The target is probable maleylacetoacetate isomerase 2 from Drosophila melanogaster.

Target sequence: MSTNLCPNASSSDIQPILYSYWRSSCSWRVRIAMNLKEIPYDIKPISLIKSGGEQHCNEYREVNPMEQVPALQIDGHTLIESVAIMHYLEETRPQRPLLPQDVHKRAKVREIVEIICSGIQPLQNLIVLIHVGEEKKKEWAQHWITRGFRAVEKALSTSAGKYCVGDEISMADCCLVPQVFNARRFHVDLRPYPIILRIDRELESNPAFRAAHPSNQPDCPPELPNK

Starting minibinder sequence: RRLRPLTRDEGEAAYRLLMFNVEYGLEDLSDRALDRIEREFEDQPPAGRRFARRFLKRFKRASKAERRRMLRQLDRRARAVLGPFGLFNR

Predicted complex (target, then binder):
């Protein structure tokens, strides 16, 4: 066992650590963003189901008082909330931007991000679905995803080019792809959302998105169904 | 027909089964996958481990429709022990 004898070493010299669960939509957003920005990082898996949810243990509560993933250790700081993390990355690593320069396009990106991240995804969190109960959880998830995707599809009808906003990949794309996966998980009929489906399909082959896919994560179980 | 109330340890095991169900959709899992899930209860107190083992043994033999009914019953029993918000306040 060796010890680090350099007490003044900058925390920014240490490779970032992403606390992540393989199938977490929010963790997935950050994986995509970091991959697109070509930021190397280590995954520290946090199982949301083992031991009653490892995010609830005393050690992890010190990392994130919301008891959720993701959390990112970067530049000597610990950051929480996937959207806040992506904006931090945008402000500190601007070389591969995820926000357009045009202020109106930037606003459109943020609108789509907030519809998904505030208006859709939280209603499918594990603790919410358990609270809603076995009888009603599927209809609950389908309702809120359908309501939200109707709004996203309408926004995309004016904003989309190759991707969610124009022809450059943005934070909106980083949030959309995980939400489409979640929609399929709950058997939402996606036929009413052709622009969403087109963009999801377009991004499927992108190396940053593929590497971030839940099935390619170190904590993805090898023998359980992928749904 | 009424089942006896679960003990607290059994309720905790039921909650964990419900977590796995939300994550994986237990009704569609093979026996091999369900056996792997059973091993995730090795850290539970004895009553919880026995409850999970017995539940999964019956679950493996059940049809898909029967599995859905078992999961709905499991949900109701866990709520009765842990309350509507007790599942979230650990």
């Amino acid at each position: 066992m060796s010890t680090n004898l350099c007490p003044n070493a900058s925390s920014s010299d240490i490779q970032p650590i992403l606390y992540s669960y393989w199938r977490s939509s929010c963790s997935w957003r950050v994986r995509i963003a970091m991959n697109l920005k070509e930021i190397p990082y280590d995954i520290k898996p946090i199982s949301l189901i083992k031991s009653g949810g490892e995010q609830h243990c005393n050690e992890y509560r010190e990392v994130n008082p919301m008891e959720q993933v993701p959390a990112l250790q970067i530049d000597g700081h610990t950051l929480i909330e996937s959207v806040a993390i992506m904006h931090y990355l945008e402000e500190t690593r601007p070389q591969r931007p995820l926000l357009p320069q045009d202020v109106h396009k930037r606003a459109k990106v943020r609108e789509i991000v907030e519809i998904i991240c505030s208006g859709i995804q939280p209603l499918q969190n594990l603790i919410v679905l358990i609270h809603v109960g076995e009888e009603k959880k599927k209809e609950w998830a389908q309702h809120w995803i359908t309501r939200g995707f109707r709004a996203v599809e309408k926004a995309l009808s004016t904003s989309a080019g190759k991707y969610c906003v124009g022809d450059e990949i943005s934070m909106a794309d980083c949030c959309l792809v995980p939400q489409v996966f979640n929609a399929r998980r709950f058997h939402v009929d996606l036929r009413p959302y052709p622009i969403i489906l087109r963009i999801d399909r377009e991004l499927e082959s992108n190396p940053a998105f593929r590497a971030a896919h839940p099935s390619n994560q170190p904590d993805c179980p090898p023998e359980l169904p992928n749904k | 027909r009424r089942l006896r109330p679960l003990t607290r340890d059994e309720g905790e095991a039921a909650y964990r089964l419900l977590m796995f169900n939300v994550e994986y959709g237990l009704e569609d899992l093979s026996d091999r996958a369900l056996d792997r899930i059973e091993r995730e209860f090795e850290d539970q107190p004895p009553a919880g481990r026995r409850f999970a083992r017995r539940f999964l043994k019956r679950f493996k033999r059940a049809s898909k429709a029967e599995r859905r009914r078992m999961l709905r019953q499991l949900d109701r029993r866990a709520r009765a022990v842990l309350g509507p918000f007790g599942l979230f306040n650990r």

All structures and binding effects here are computed, and would need experiments to confirm them.

## Design 1: position 29

Which way does affinity move when we mutate binder leucine 29 to methionine?

Result: Nowhere; it is predicted to stay put. In a binder loop, Leu29 rests against target Pro225. The more flexible methionine only grazes target Leu224 and Lys227, while binder Ser30 gains a hydrogen bond to the Lys227 backbone, perhaps in compensation. The parent, meaning the best design so far, remains the starting sequence.

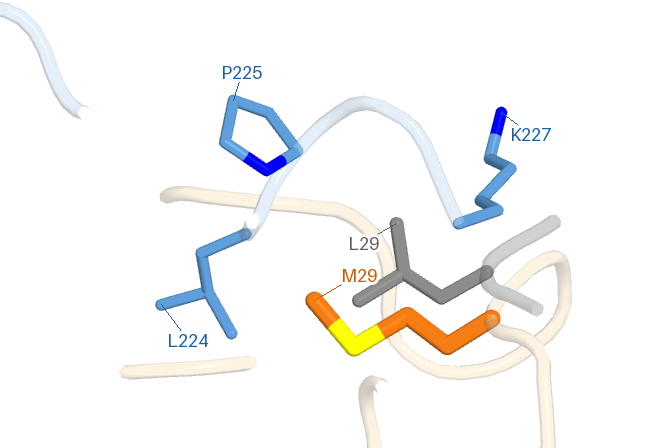
Leucine 29 to methionine near target Leu224, Pro225 and Lys227, with the old side chain gray, the new one orange and target residues blue. Dashes in these pictures mark polar contacts in a single prediction; the description keeps to bonds found in a majority of the models.

## Design 2: position 36

Would mutating arginine 36 to leucine hurt how this binder sticks?

Result: No, we expect no real effect. Arg36, on the binder's second helix, lies against target Leu224, whereas leucine meets target Glu223. This looks like an even trade of packing partners, and the parent keeps arginine.

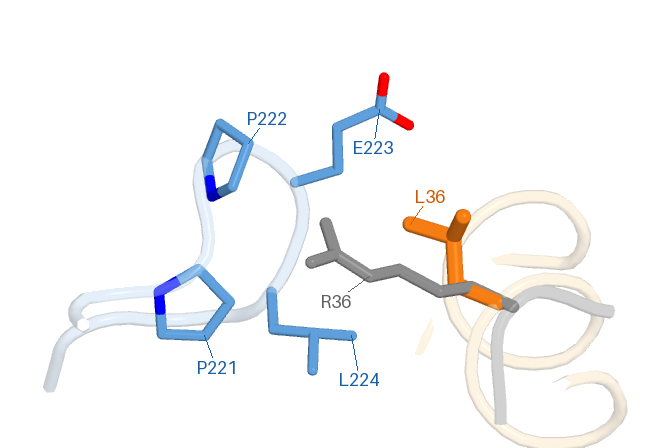
Arginine 36 to leucine, with target Pro221, Pro222, Glu223 and Leu224.

## Design 3: position 85

Is mutating binder phenylalanine 85 to tyrosine likely to harm binding?

Result: No, the prediction is neutral. Either ring at this loop position leans on target His131, and tyrosine adds a hydrogen bond to it. Such a bond may only repay the cost of taking polar groups away from water. The parent stands.

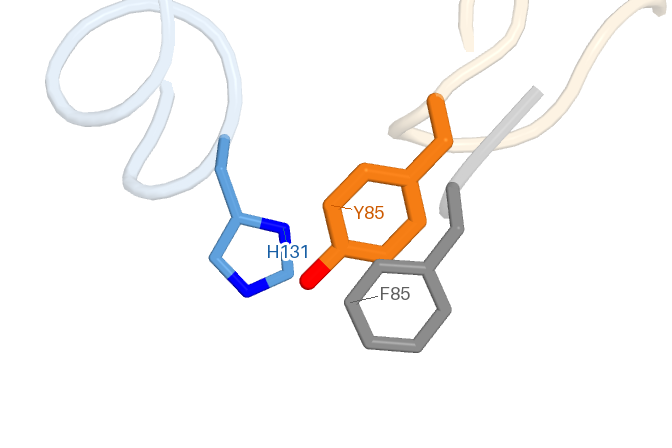
Phenylalanine 85 to tyrosine beside target His131.

## Design 4: position 88

In which direction would you predict affinity to shift with binder phenylalanine 88 to serine?

Result: Neither; computed affinity is about unchanged. The loop residue Phe88 touches target Ile127 and His131, while little serine reaches only Ile127. The large ring appears dispensable, but removing it brings no advantage, so it stays.

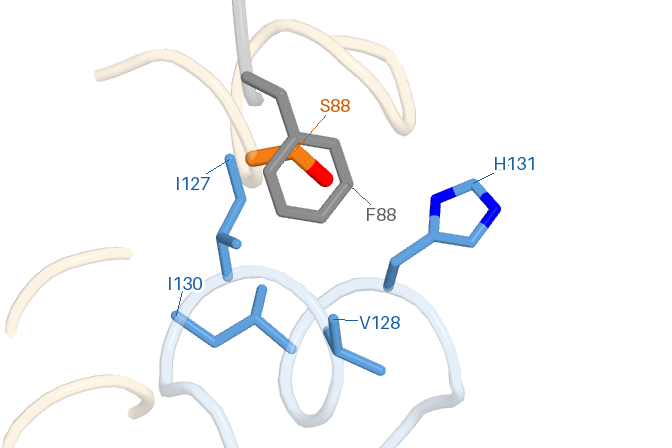
Phenylalanine 88 to serine, with target Ile127, Val128, Ile130 and His131.

## Design 5: position 16

Where does affinity go with binder arginine 16 to methionine?

Result: Upward, according to the prediction. On the first helix, Arg16 sits against target Ser51, and methionine only brushes target Ile49, Ser51 and Gly52. An uncharged side chain may suit this partly greasy loop better, and binder Val22 also gains packing against target Ile130. Other contacts are lost, however, so the structure gives no clear explanation. Met16 is carried forward in the new parent.

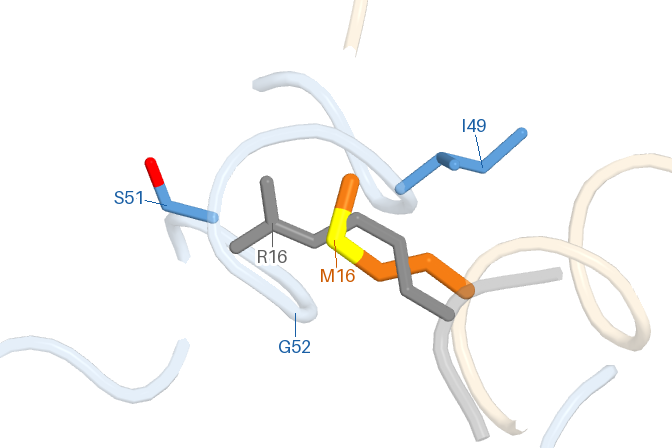
Arginine 16 to methionine, with target Ile49, Ser51 and Gly52.

## Design 6: position 88

Would phenylalanine 88 to tyrosine loosen the binder's hold?

Result: No, little effect is predicted. In this parent, Phe88 nestles against target His56 and Ile127, and tyrosine does the same. Its hydroxyl seems to find nothing useful to do, and we keep the parent.

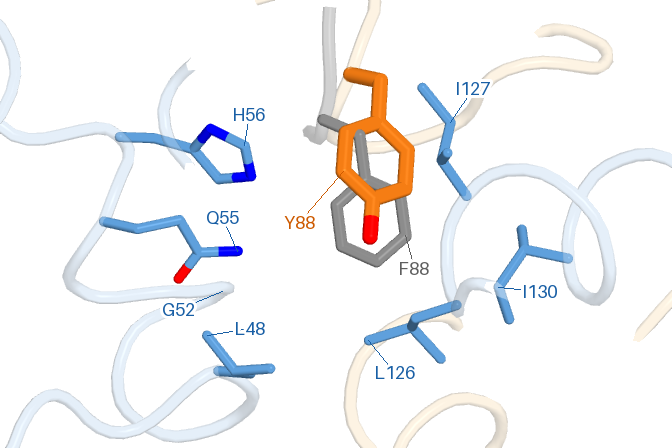
Phenylalanine 88 to tyrosine among target residues including His56, Ile127 and Ile130.

## Design 7: positions 24 and 36

Are binder tyrosine 24 to phenylalanine and arginine 36 to phenylalanine likely to be harmful together?

Result: No, they are predicted to be beneficial. On the first helix, Tyr24 contacts target Trp22, Leu224 and Pro225; without the hydroxyl, the ring meets Trp22, Arg23 and Leu224. At position 36, phenylalanine gives up the salt bridge that arginine makes to target Glu223 in this parent, but still lies against Glu223 and Leu224 and now reaches Pro221.

More hydrophobic surface around target Leu224 plausibly helps, although neither mutation can be credited alone. Both enter the parent.

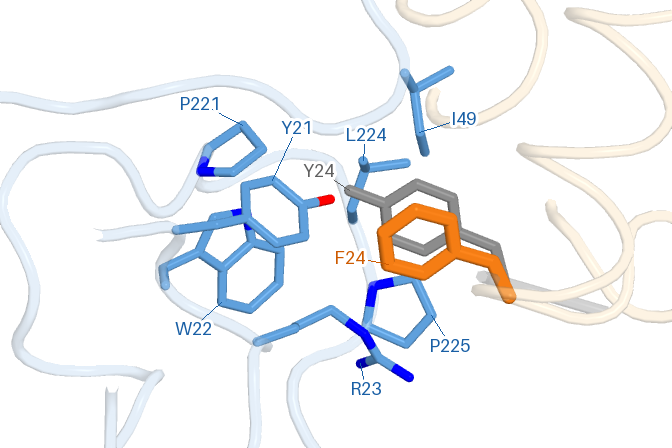
Tyrosine 24 to phenylalanine, with target residues including Trp22, Arg23, Leu224 and Pro225.

## Design 8: position 85

What shift in affinity would you predict for binder phenylalanine 85 to leucine?

Result: Essentially none in the model. Phenylalanine touches target His131, whereas leucine settles against Ile127 on the same target helix. One hydrophobic contact apparently serves as well as the other, and Phe85 remains.

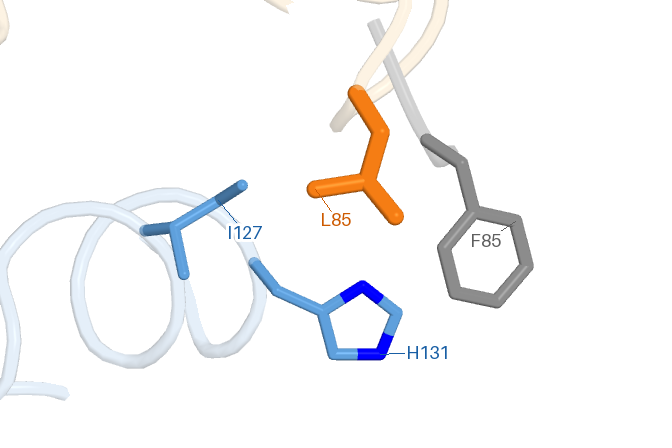
Phenylalanine 85 to leucine, with target Ile127 and His131.

## Design 9: positions 19 and 32

Which way does affinity move with binder methionine 19 to alanine and arginine 32 to alanine?

Result: It is expected to hold steady. Met19, on the first helix, touches target Ile49, Gly52 and Leu126, and alanine still reaches Ile49 and Leu126. On the second helix, shortening Arg32 leaves only a faint contact with target Glu223. Position 19 may sit close enough for a methyl group to suffice. Neither mutation is kept.

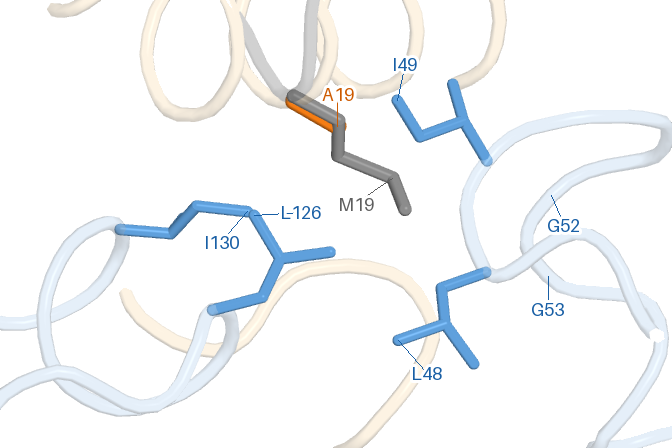
Methionine 19 to alanine, with target residues including Ile49, Gly52 and Leu126.

## Design 10: position 21

Would asparagine 21 to aspartate hurt how the binder sticks?

Result: No, it is actually predicted to help. Asn21, on the first helix, hydrogen-bonds to target Glu134. Aspartate has nearly the same shape but a negative charge, and forms a salt bridge with target Lys137. That attraction presumably outweighs the lost hydrogen bond and the repulsion from nearby Glu134. Asp21 joins the parent.

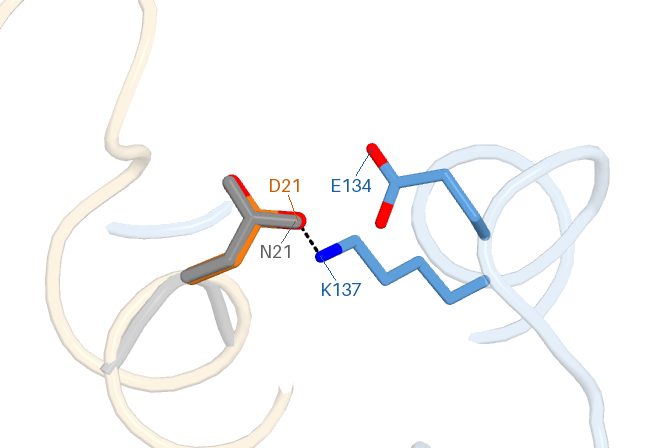
Asparagine 21 to aspartate, with target Glu134 and Lys137.

## Design 11: positions 24 and 85

Is harm likely from binder phenylalanine 24 to glutamine together with phenylalanine 85 to histidine?

Result: No, the pair is computed to be neutral. Phe24's packing against target Trp22, Arg23 and Leu224 fades to glancing contact, as does Phe85's against target His131. Binder Glu23 loses its salt bridges to target Arg23 and Arg185. New hydrogen bonds, from Glu23 to target Tyr21 and from the binder's Asp21 backbone to Arg185, may offset these losses. The parent is unchanged.

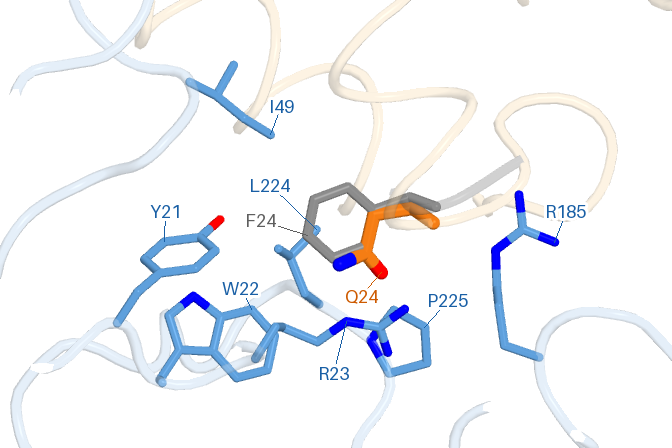
Phenylalanine 24 to glutamine, with target residues including Trp22, Arg23, Arg185 and Leu224.

## Design 12: positions 32 and 44

Can you predict how affinity shifts with binder arginine 32 to methionine and glutamine 44 to leucine?

Result: Probably downward, though the prediction carries some doubt. Arg32 rests on target Glu223 and the loop residue Gln44 skims target Ser51, but neither replacement keeps a stable contact. Binder Asp43 also loses its hydrogen bond to Ser51. Leaving greasy side chains without target partners may be unhelpful, but we cannot say which mutation is responsible. Both are dropped.

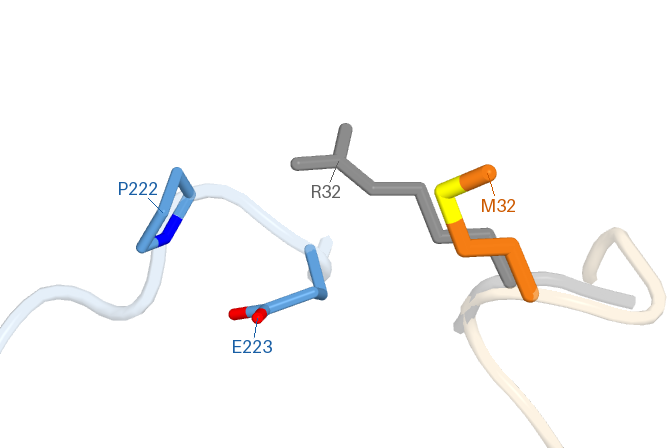
Arginine 32 to methionine, with target Pro222 and Glu223.

## Design 13: positions 32 and 88

Where does affinity go with binder arginine 32 to glutamate and phenylalanine 88 to tyrosine?

Result: Modelled affinity stays about where it is. Glutamate lies against target Glu223 as arginine does, suggesting that charge at position 32 matters little. Tyrosine retains target His56 and Ile127 but loses Ile130, while binder Glu42 gains a salt bridge to target Lys50, which could mask a small cost. We stay with the parent.

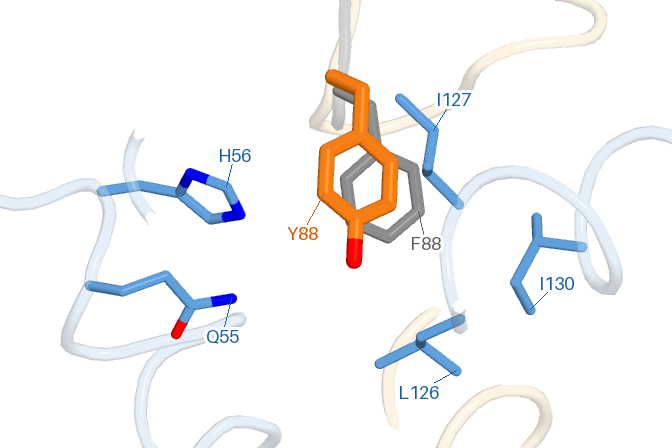
Phenylalanine 88 to tyrosine, with target Gln55, His56, Leu126, Ile127 and Ile130.

## Design 14: position 87

Would leucine 87 to proline weaken the binder's grip?

Result: No, no real change is expected. Leu87 hardly reaches target Gly52, and proline makes no lasting contact. Proline restricts the backbone, and neighboring binder Phe88 shifts from target Ile127 and Ile130 toward Gly52, a rearrangement this loop seems to tolerate. Leu87 stays.

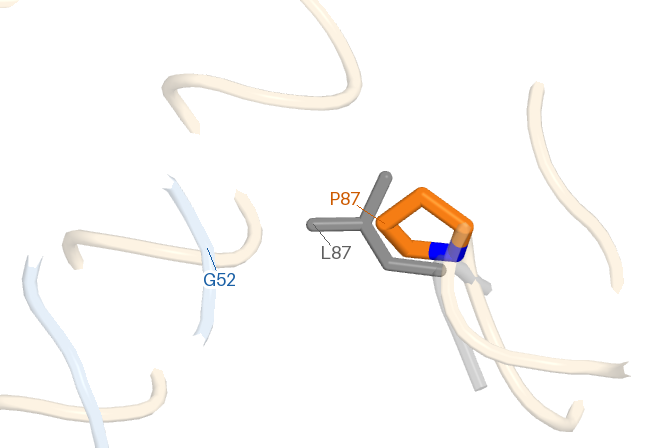
Leucine 87 to proline near target Gly52.

## Design 15: position 88

Is binder phenylalanine 88 to valine likely to damage binding?

Result: No, it is predicted to be neutral. Phe88 spans target His56, Ile127 and Ile130, while the smaller valine keeps only Ile127. Binder Arg90 gains hydrogen bonds to the backbone of target Gly52 and Gly53. As with serine, the loop seems to manage without the ring. The mutation is not kept.

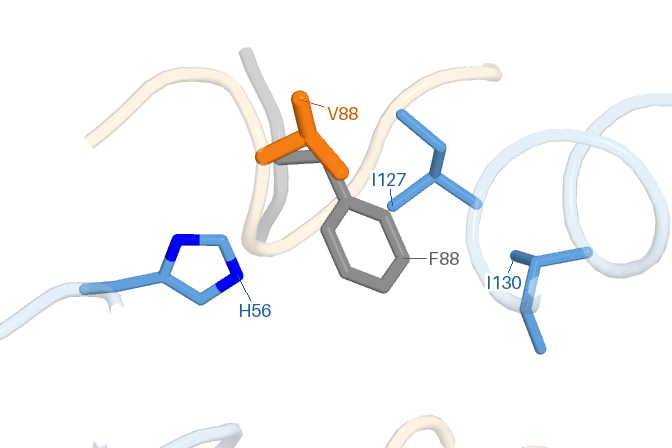
Phenylalanine 88 to valine, with target His56, Ile127 and Ile130.

## What this target wants

The best design is design 10, which combines arginine 16 to methionine, asparagine 21 to aspartate, tyrosine 24 to phenylalanine and arginine 36 to phenylalanine. It is predicted to bind far better than the start, with moderate confidence in the modelled interface.

Final sequence: RRLRPLTRDEGEAAYMLLMFDVEFGLEDLSDRALDFIEREFEDQPPAGRRFARRFLKRFKRASKAERRRMLRQLDRRARAVLGPFGLFNR

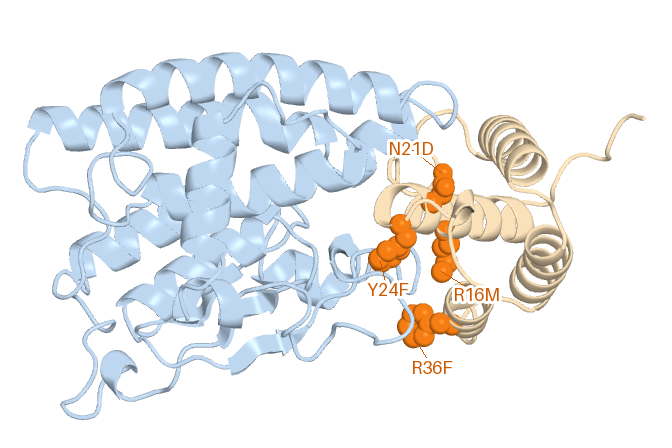
The final complex, with the target pale blue, the binder pale orange and side chains that differ from the start as orange spheres.

The binder's first helix carries much of the interface. Its Tyr15, Met19, Phe20 and Val22 cover target Ile49, Leu126, Leu129 and Ile130, while its Glu23 pairs with target Arg23 and Arg185. On the fourth helix, Leu71, Arg72, Asp75 and Arg79 engage the target from Ile130 to Glu135. Of these binder positions only 19 is varied, so the others' importance is inferred from structure.

The predictions favor methionine over arginine at binder position 16, a negative charge at 21 facing target Lys137, and phenylalanines together at 24 and 36 around target Leu224. The ring at 24 may not be essential, since glutamine there is tolerated alongside histidine at 85.

They give little reason to alter binder loop positions 85, 87 and 88, where every variant comes out about even. More tentatively, they favor avoiding methionine at 32 combined with leucine at 44, where the added hydrophobic side chains find no steady partner on the target.